# A nanobody against a Myb/SANT-like domain

A valine flanked in sequence by an aspartate and a glutamate is the most distinctive residue of this site, a hydrophobic spot on an acidic helix. A second helix and the loop after it make up most of the rest. The target is a Myb/SANT-like DNA-binding domain-containing protein from oysters (Ostreidae), possibly just one domain of it, and the binder is a 113-residue nanobody. All structures here are modeled, so every effect on binding is a prediction.

Target sequence: MDAKKQRKANFSDVEVEVLVDAVGTSYKVLYGKFSPCLTNNMKTITWESVTEKVNAVSLQCTRGVVEVKKKWQDMQYAVKKKEAQRKKNLTQTGGGPSQLPMLKPWEEKVC

Starting nanobody: DVQLVESGGGLVQPGGSLRLSCAASESTVILKYMAWYRQGPGEQRELVAVIAKSGLTNYADSVKGRFTISRDNAKNMVYLLMSNLRPEDTAVYYCNRLRLSPWGQGTQVTVSS

Numbering runs sequentially along each chain, without an antibody scheme. Every change is in the binder, and each mutant is built from and compared with the reference, the best design up to that point.

## CDR1 and CDR2 along the acidic helix and the loop

S54E/L56R alters two CDR2 residues. Binder S54 hydrogen-bonds to target E17, and binder L56 rests against target D13, V14 and E17. The mutant ranks far worse than the starting design. Its complex cannot be modeled with confidence, so the new contacts are unknown. A glutamate beside E17 may be repelled, and arginine may cover V14 less well than leucine does.

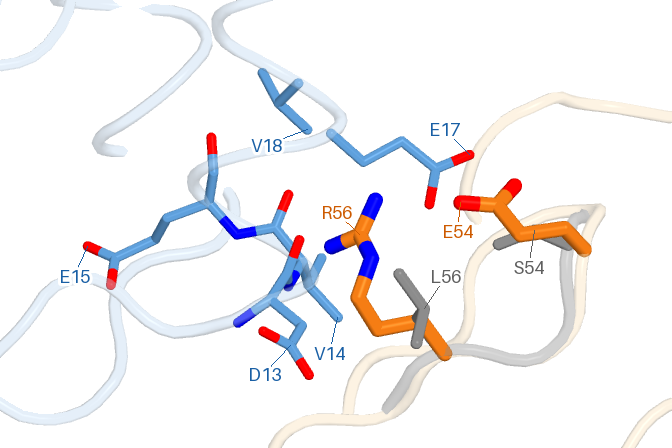
S54E/L56R laid onto the reference pose near target D13, V14 and E17, with old side chains in gray, new ones in orange and target residues in blue. These views use one predicted model apiece and draw its polar contacts as dashes; the text follows the consensus of the predictions, so the two can differ.

L56D/N58S replaces the same leucine along with binder N58, which lies against target L59 and hydrogen-bonds to target Q60. Predicted affinity is lower, and no reliable pose emerges. Aspartate would bring negative charge toward D13 and E17, while serine offers L59 less surface. Either could be responsible.

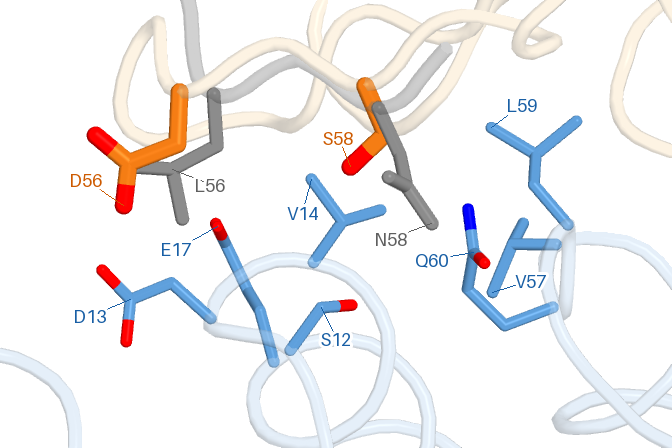
L56D/N58S with target D13, V14, E17, L59 and Q60.

In Y33R/Y59H, the CDR1 residue Y33 starts out touching target V18 and hydrogen-bonding to target D21, while binder Y59 hydrogen-bonds through its backbone to target Q60. Computed binding goes down, and the binder's placement is uncertain. Histidine could in principle keep a backbone bond, which makes the arginine the likelier cause.

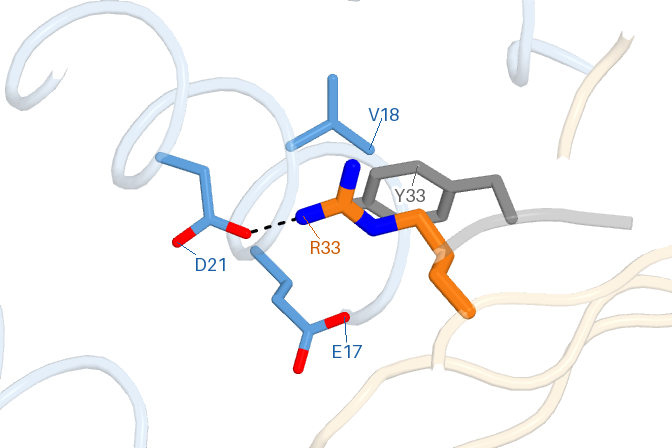
Y33R beside target E17, V18 and D21.

N58G removes the side chain that meets target L59 and Q60. This change is predicted to weaken binding and leaves no trustworthy pose. Since it is made alone, the loss belongs to position 58. Glycine probably gives up packing against the target's loop and may also loosen the binder's strand.

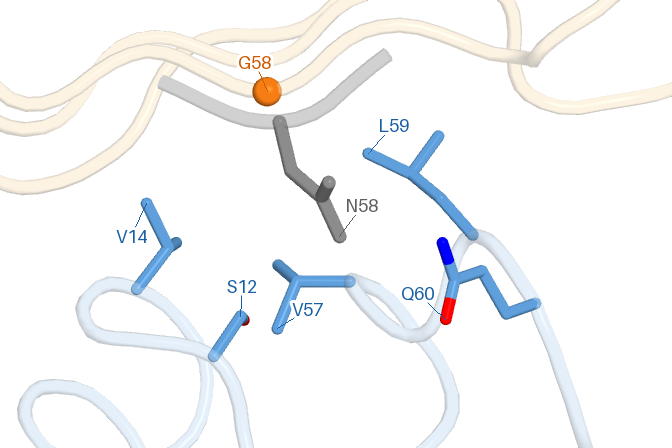
N58G with target V14, V57, L59 and Q60.

Y33S/S54Y/Y59F/L98F touches all three CDRs. Among the old residues, Y33 contacts target V18 and D21, S54 bonds to E17, the Y59 backbone bonds to Q60, and L98 sits against target A56 and V57. The predicted effect is strongly negative. Without a dependable model the causes cannot be separated, though the new rings at 54 and 98 may be too bulky.

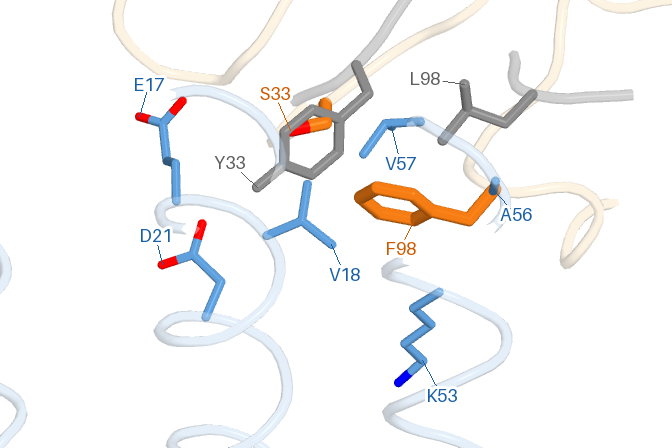
Y33S and L98F with target V18, D21, A56 and V57.

Y33R by itself replaces the ring that reaches target V18 and D21. Predicted affinity is much lower, and the pose is unresolved. Arginine looks like a natural partner for an acidic helix, but charge is evidently not enough. Its long, charged side chain may fit poorly next to V18.

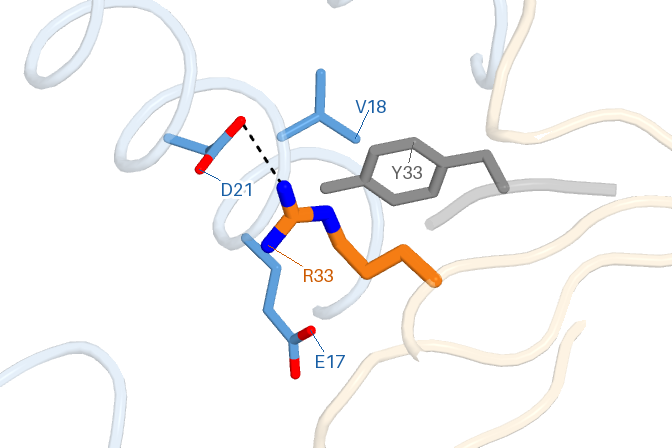
Y33R near target E17, V18 and D21.

Y59F takes the hydroxyl off a binder residue whose contact with target Q60 runs through the backbone. The mutant ranks about the same and is not carried forward. The backbone bond persists, binder V50 now touches target V14, and binder D61 hydrogen-bonds to Q60. The hydroxyl appears dispensable, and the added contacts bring no clear benefit.

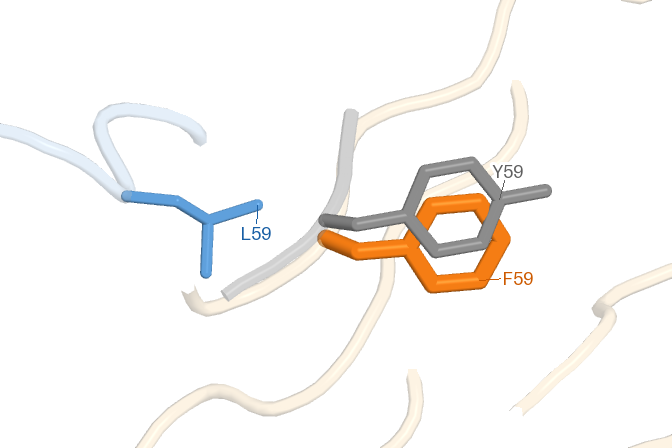
Binder Y59F next to target L59.

Y33N/L100R swaps the tyrosine on target V18 and D21 together with a CDR3 leucine that has no consistent target contact. Computed binding goes up sharply, and this mutant becomes the reference. Binder N33 only grazes target E17 and V18, and R100 has no consistent contact either. Elsewhere, binder V50 meets target V14, and binder K53 forms a salt bridge with target D21. A smaller residue at 33 may let CDR2 settle against the helix, and the added positive charge may suit an acidic surface. Neither change can be credited alone.

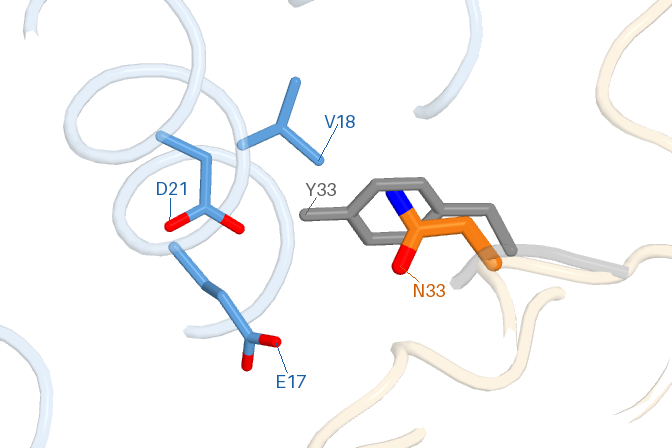
Y33N with target E17, V18 and D21.

N33Y/L56F/T57S/Y59P restores the tyrosine and alters a stretch of CDR2. In the reference, N33 brushes target E17 and V18, L56 lies on D13, T57 brushes V14, and the Y59 backbone bonds to Q60. The mutant ranks far worse, with no convincing pose. Proline lacks a backbone NH and can distort a strand, and the two added rings may crowd the helix, but the blame cannot be assigned.

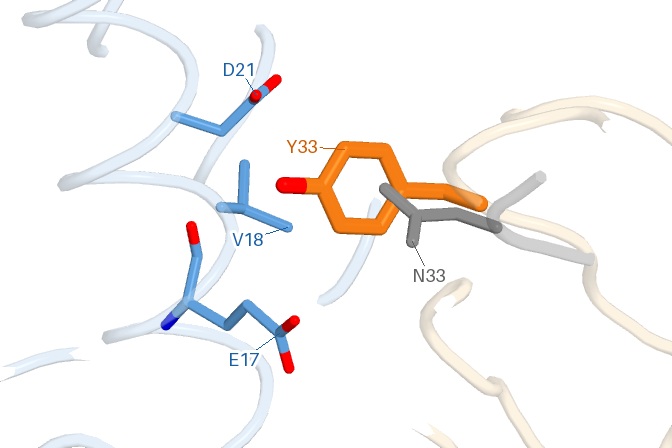
N33Y with target E17, V18 and D21.

## CDR2 and CDR3 around the two helices

K53G/T57V removes binder K53, which pairs with target D21 but also sits near the like-charged target K109. It also replaces T57, which only skims target V14. The predicted effect is negative. The G53 backbone hydrogen-bonds to target E17, and the new valine still only skims V14. Binder K32 and N33 take up D21 with a salt bridge and a hydrogen bond, binder Y37 bonds to the backbone of target A56, and binder Y59 loses its bond to Q60. The interface seems to shift, though the contacts do not clearly explain the loss.

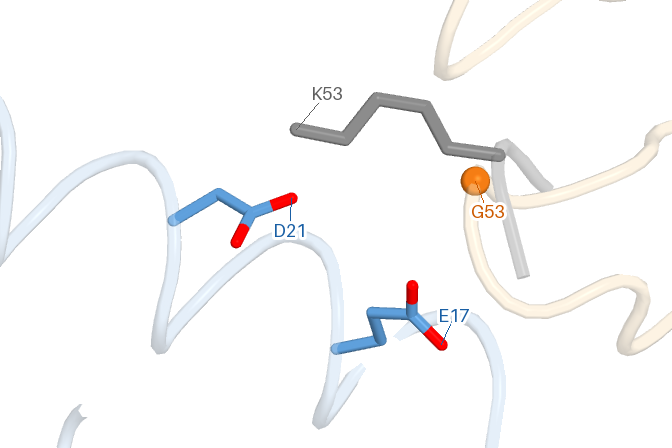
K53G beside target E17 and D21.

A52L enlarges a binder alanine that rests on target V14. Predicted affinity is higher, and the leucine joins the reference. Binder L52 reaches target V14, E17 and V18, and binder L56 regains contact with E17. The salt bridge between binder K53 and target D21 disappears. Leucine probably fills space over the valines that alanine leaves empty, and this packing appears to be worth more than the lost ion pair.

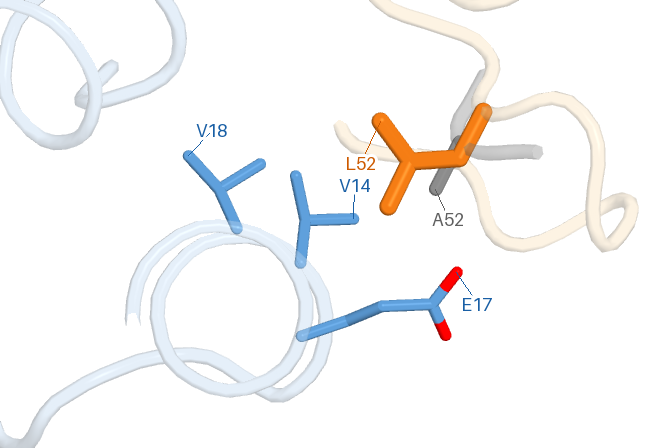
A52L with target V14, E17 and V18.

S54N/L98F changes the serine bonded to target E17 and the leucine resting on target V57. The pair is predicted to weaken binding greatly, and the model gives no firm placement. Both new side chains are larger, so crowding on either helix is plausible. This echoes the earlier mutant containing L98F, but that one also altered position 54.

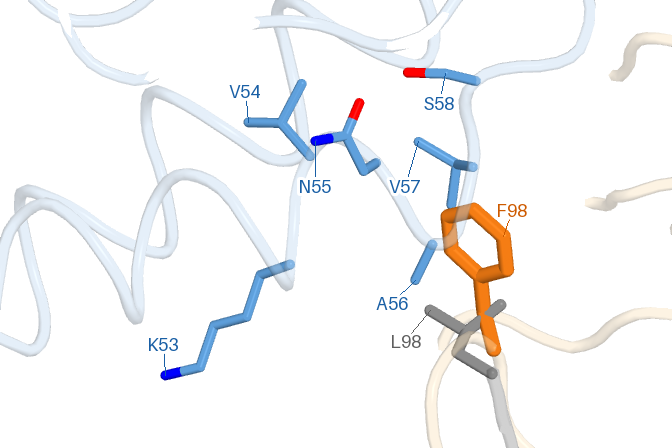
L98F laid onto the reference pose near target K53, A56 and V57.

N58D puts a charge on a binder residue that now just packs against target L59. Computed binding is essentially unchanged, and the reference keeps its asparagine. The aspartate touches both target V14 and L59. Set beside N58G, this suggests that a side chain of this size and shape matters more here than its charge.

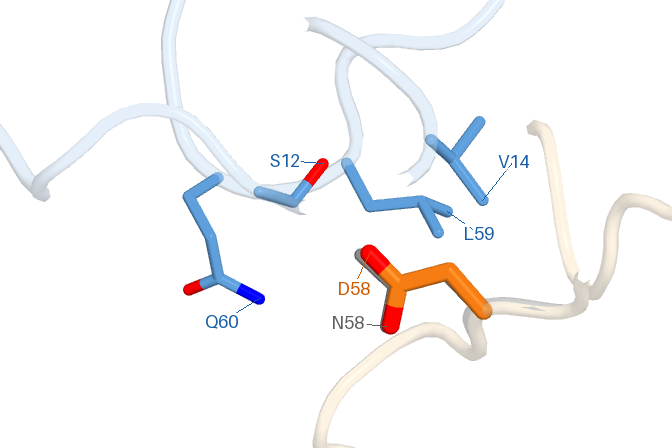
N58D with target S12, V14, L59 and Q60.

N58D/Y59N/L98G/R99Y combines that change with three others. Beforehand, binder N58 lies on target L59, the Y59 backbone bonds to Q60, L98 rests on V57, and R99 has no lasting target contact. The mutant ranks better, and all four changes enter the reference. Binder D58 touches target V14 and L59, while N59 and G98 only graze target L59 and A56, respectively. Binder Y99 lies against target E52 and K53, and binder R100 now packs against E52 and forms a salt bridge with it. Glycine may let CDR3 bend so that these two side chains reach the second helix. N58D is neutral alone, so the gain probably involves the other changes, none of which is isolated.

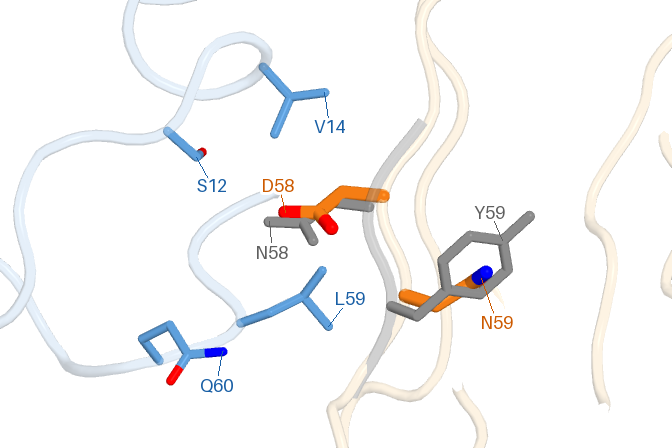
N58D and Y59N with target S12, V14, L59 and Q60.

D58T/Y99D replaces the aspartate on target V14 and L59 and the tyrosine on target E52 and K53. Predicted affinity is far lower, and the binding geometry is uncertain. Aspartate at 99 would trade a broad ring for a negative charge near E52. The branched threonine may also fit position 58 less well.

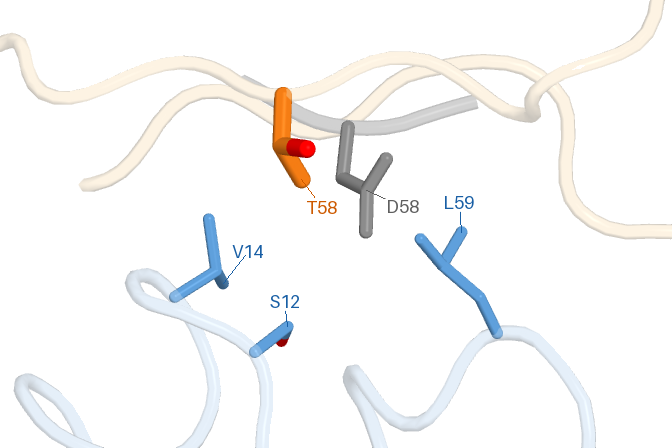
D58T with target S12, V14 and L59.

N33R/S54D changes binder N33, in light contact with target V18, and S54, still bonded to target E17. Computed binding goes down steeply, and no pose is well supported. Arginine at 33 is already unfavorable alone in the starting design, and aspartate at 54 would face the like charge of E17. Both may contribute.

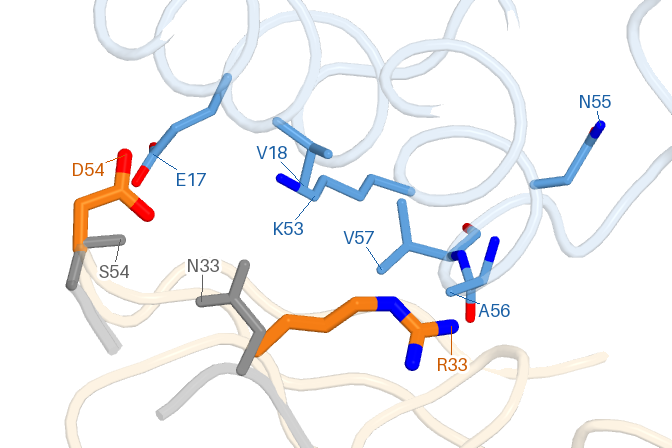
N33R/S54D laid onto the reference pose, with target E17, V18, K53 and V57.

R100I removes the arginine that lies against target E52 and pairs with its charge. The mutant ranks worse. Isoleucine makes no stable target contact, and binder Y99 also loses its hold on target E52 and K53. This single change suggests that the arginine anchors CDR3 on the second helix and keeps the neighboring ring in place.

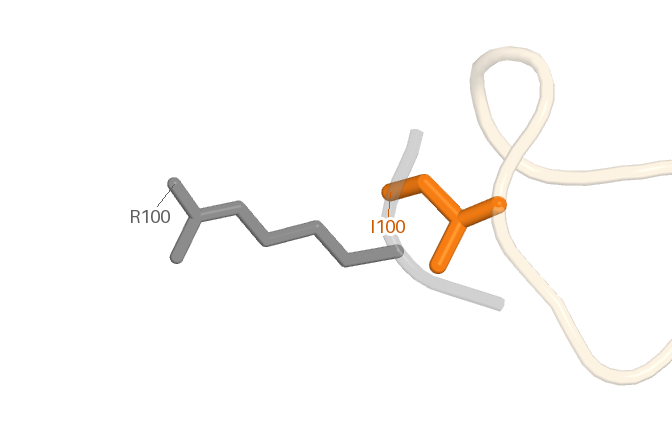
R100I with the old binder laid onto the new pose, where no target residue is close enough to draw.

L52F/S54R/G98R/R100Y alters contacts on both helices. Binder L52 covers target V14, E17 and V18, S54 bonds to E17, G98 skims A56, and R100 pairs with E52. The predicted effect is strongly negative, with no reliable structure to inspect. Tyrosine cannot keep the salt bridge, and the larger residues at 52, 54 and 98 may not fit, but their separate effects are unknown.

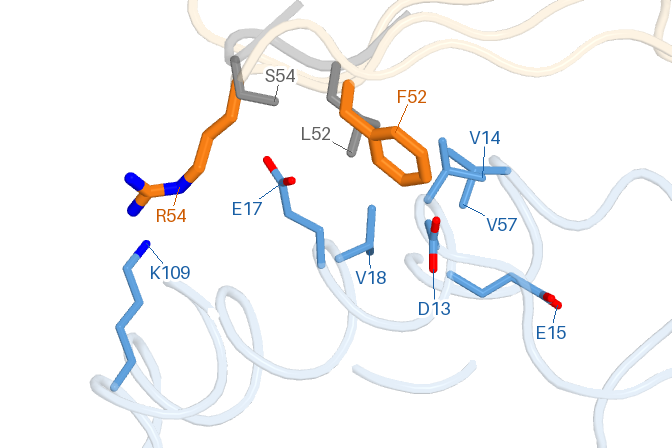
L52F and S54R laid onto the reference pose near target D13, V14, E17 and V18.

## The interface as a whole

The best design overall carries Y33N/A52L/N58D/Y59N/L98G/R99Y/L100R. It ranks far better than the starting nanobody, and its interface is predicted with confidence.

Final nanobody: DVQLVESGGGLVQPGGSLRLSCAASESTVILKNMAWYRQGPGEQRELVAVILKSGLTDNADSVKGRFTISRDNAKNMVYLLMSNLRPEDTAVYYCNRGYRSPWGQGTQVTVSS

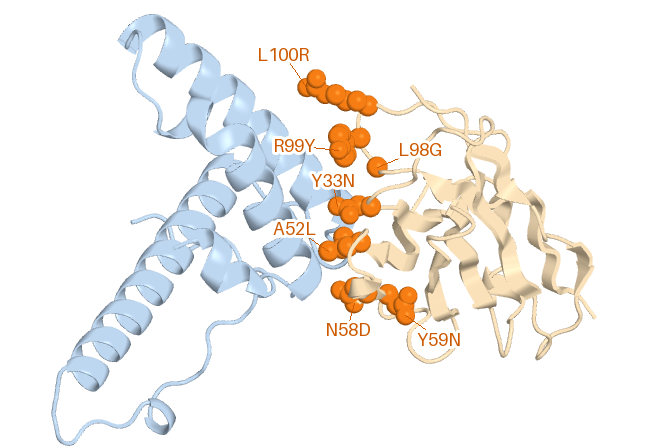
The final complex, with the target in pale blue, the binder in pale orange and the side chains that differ from the start as orange spheres.

The predictions favor aliphatic packing over the target's hydrophobic patch. Binder L47 covers target V57 and L59, V50 covers V14 and V57, and L56 lies on D13 and V14. Leucine at binder position 52, spanning target V14, E17 and V18, is the one improvement shown by a single change. Position 58 does equally well with asparagine or aspartate against target L59, and worse with glycine.

At the edges, the models favor a small hydrogen-bonding serine at binder position 54, facing target E17. Every mutant that replaces it ranks far worse, although each carries other changes too. Asparagine at 33 is part of the largest predicted gain. On the second helix, the favored CDR3 has glycine at 98, tyrosine at 99 against target E52 and K53, and arginine at 100 paired with E52.

The predictions argue against arginine at binder position 33 and against giving up the arginine at 100. With less certainty, they also disfavor acidic residues at 54, 56 and 99, and bulky ones at 54 and 98. Positive charge appears to help only where the side chain fits, even on a site this acidic.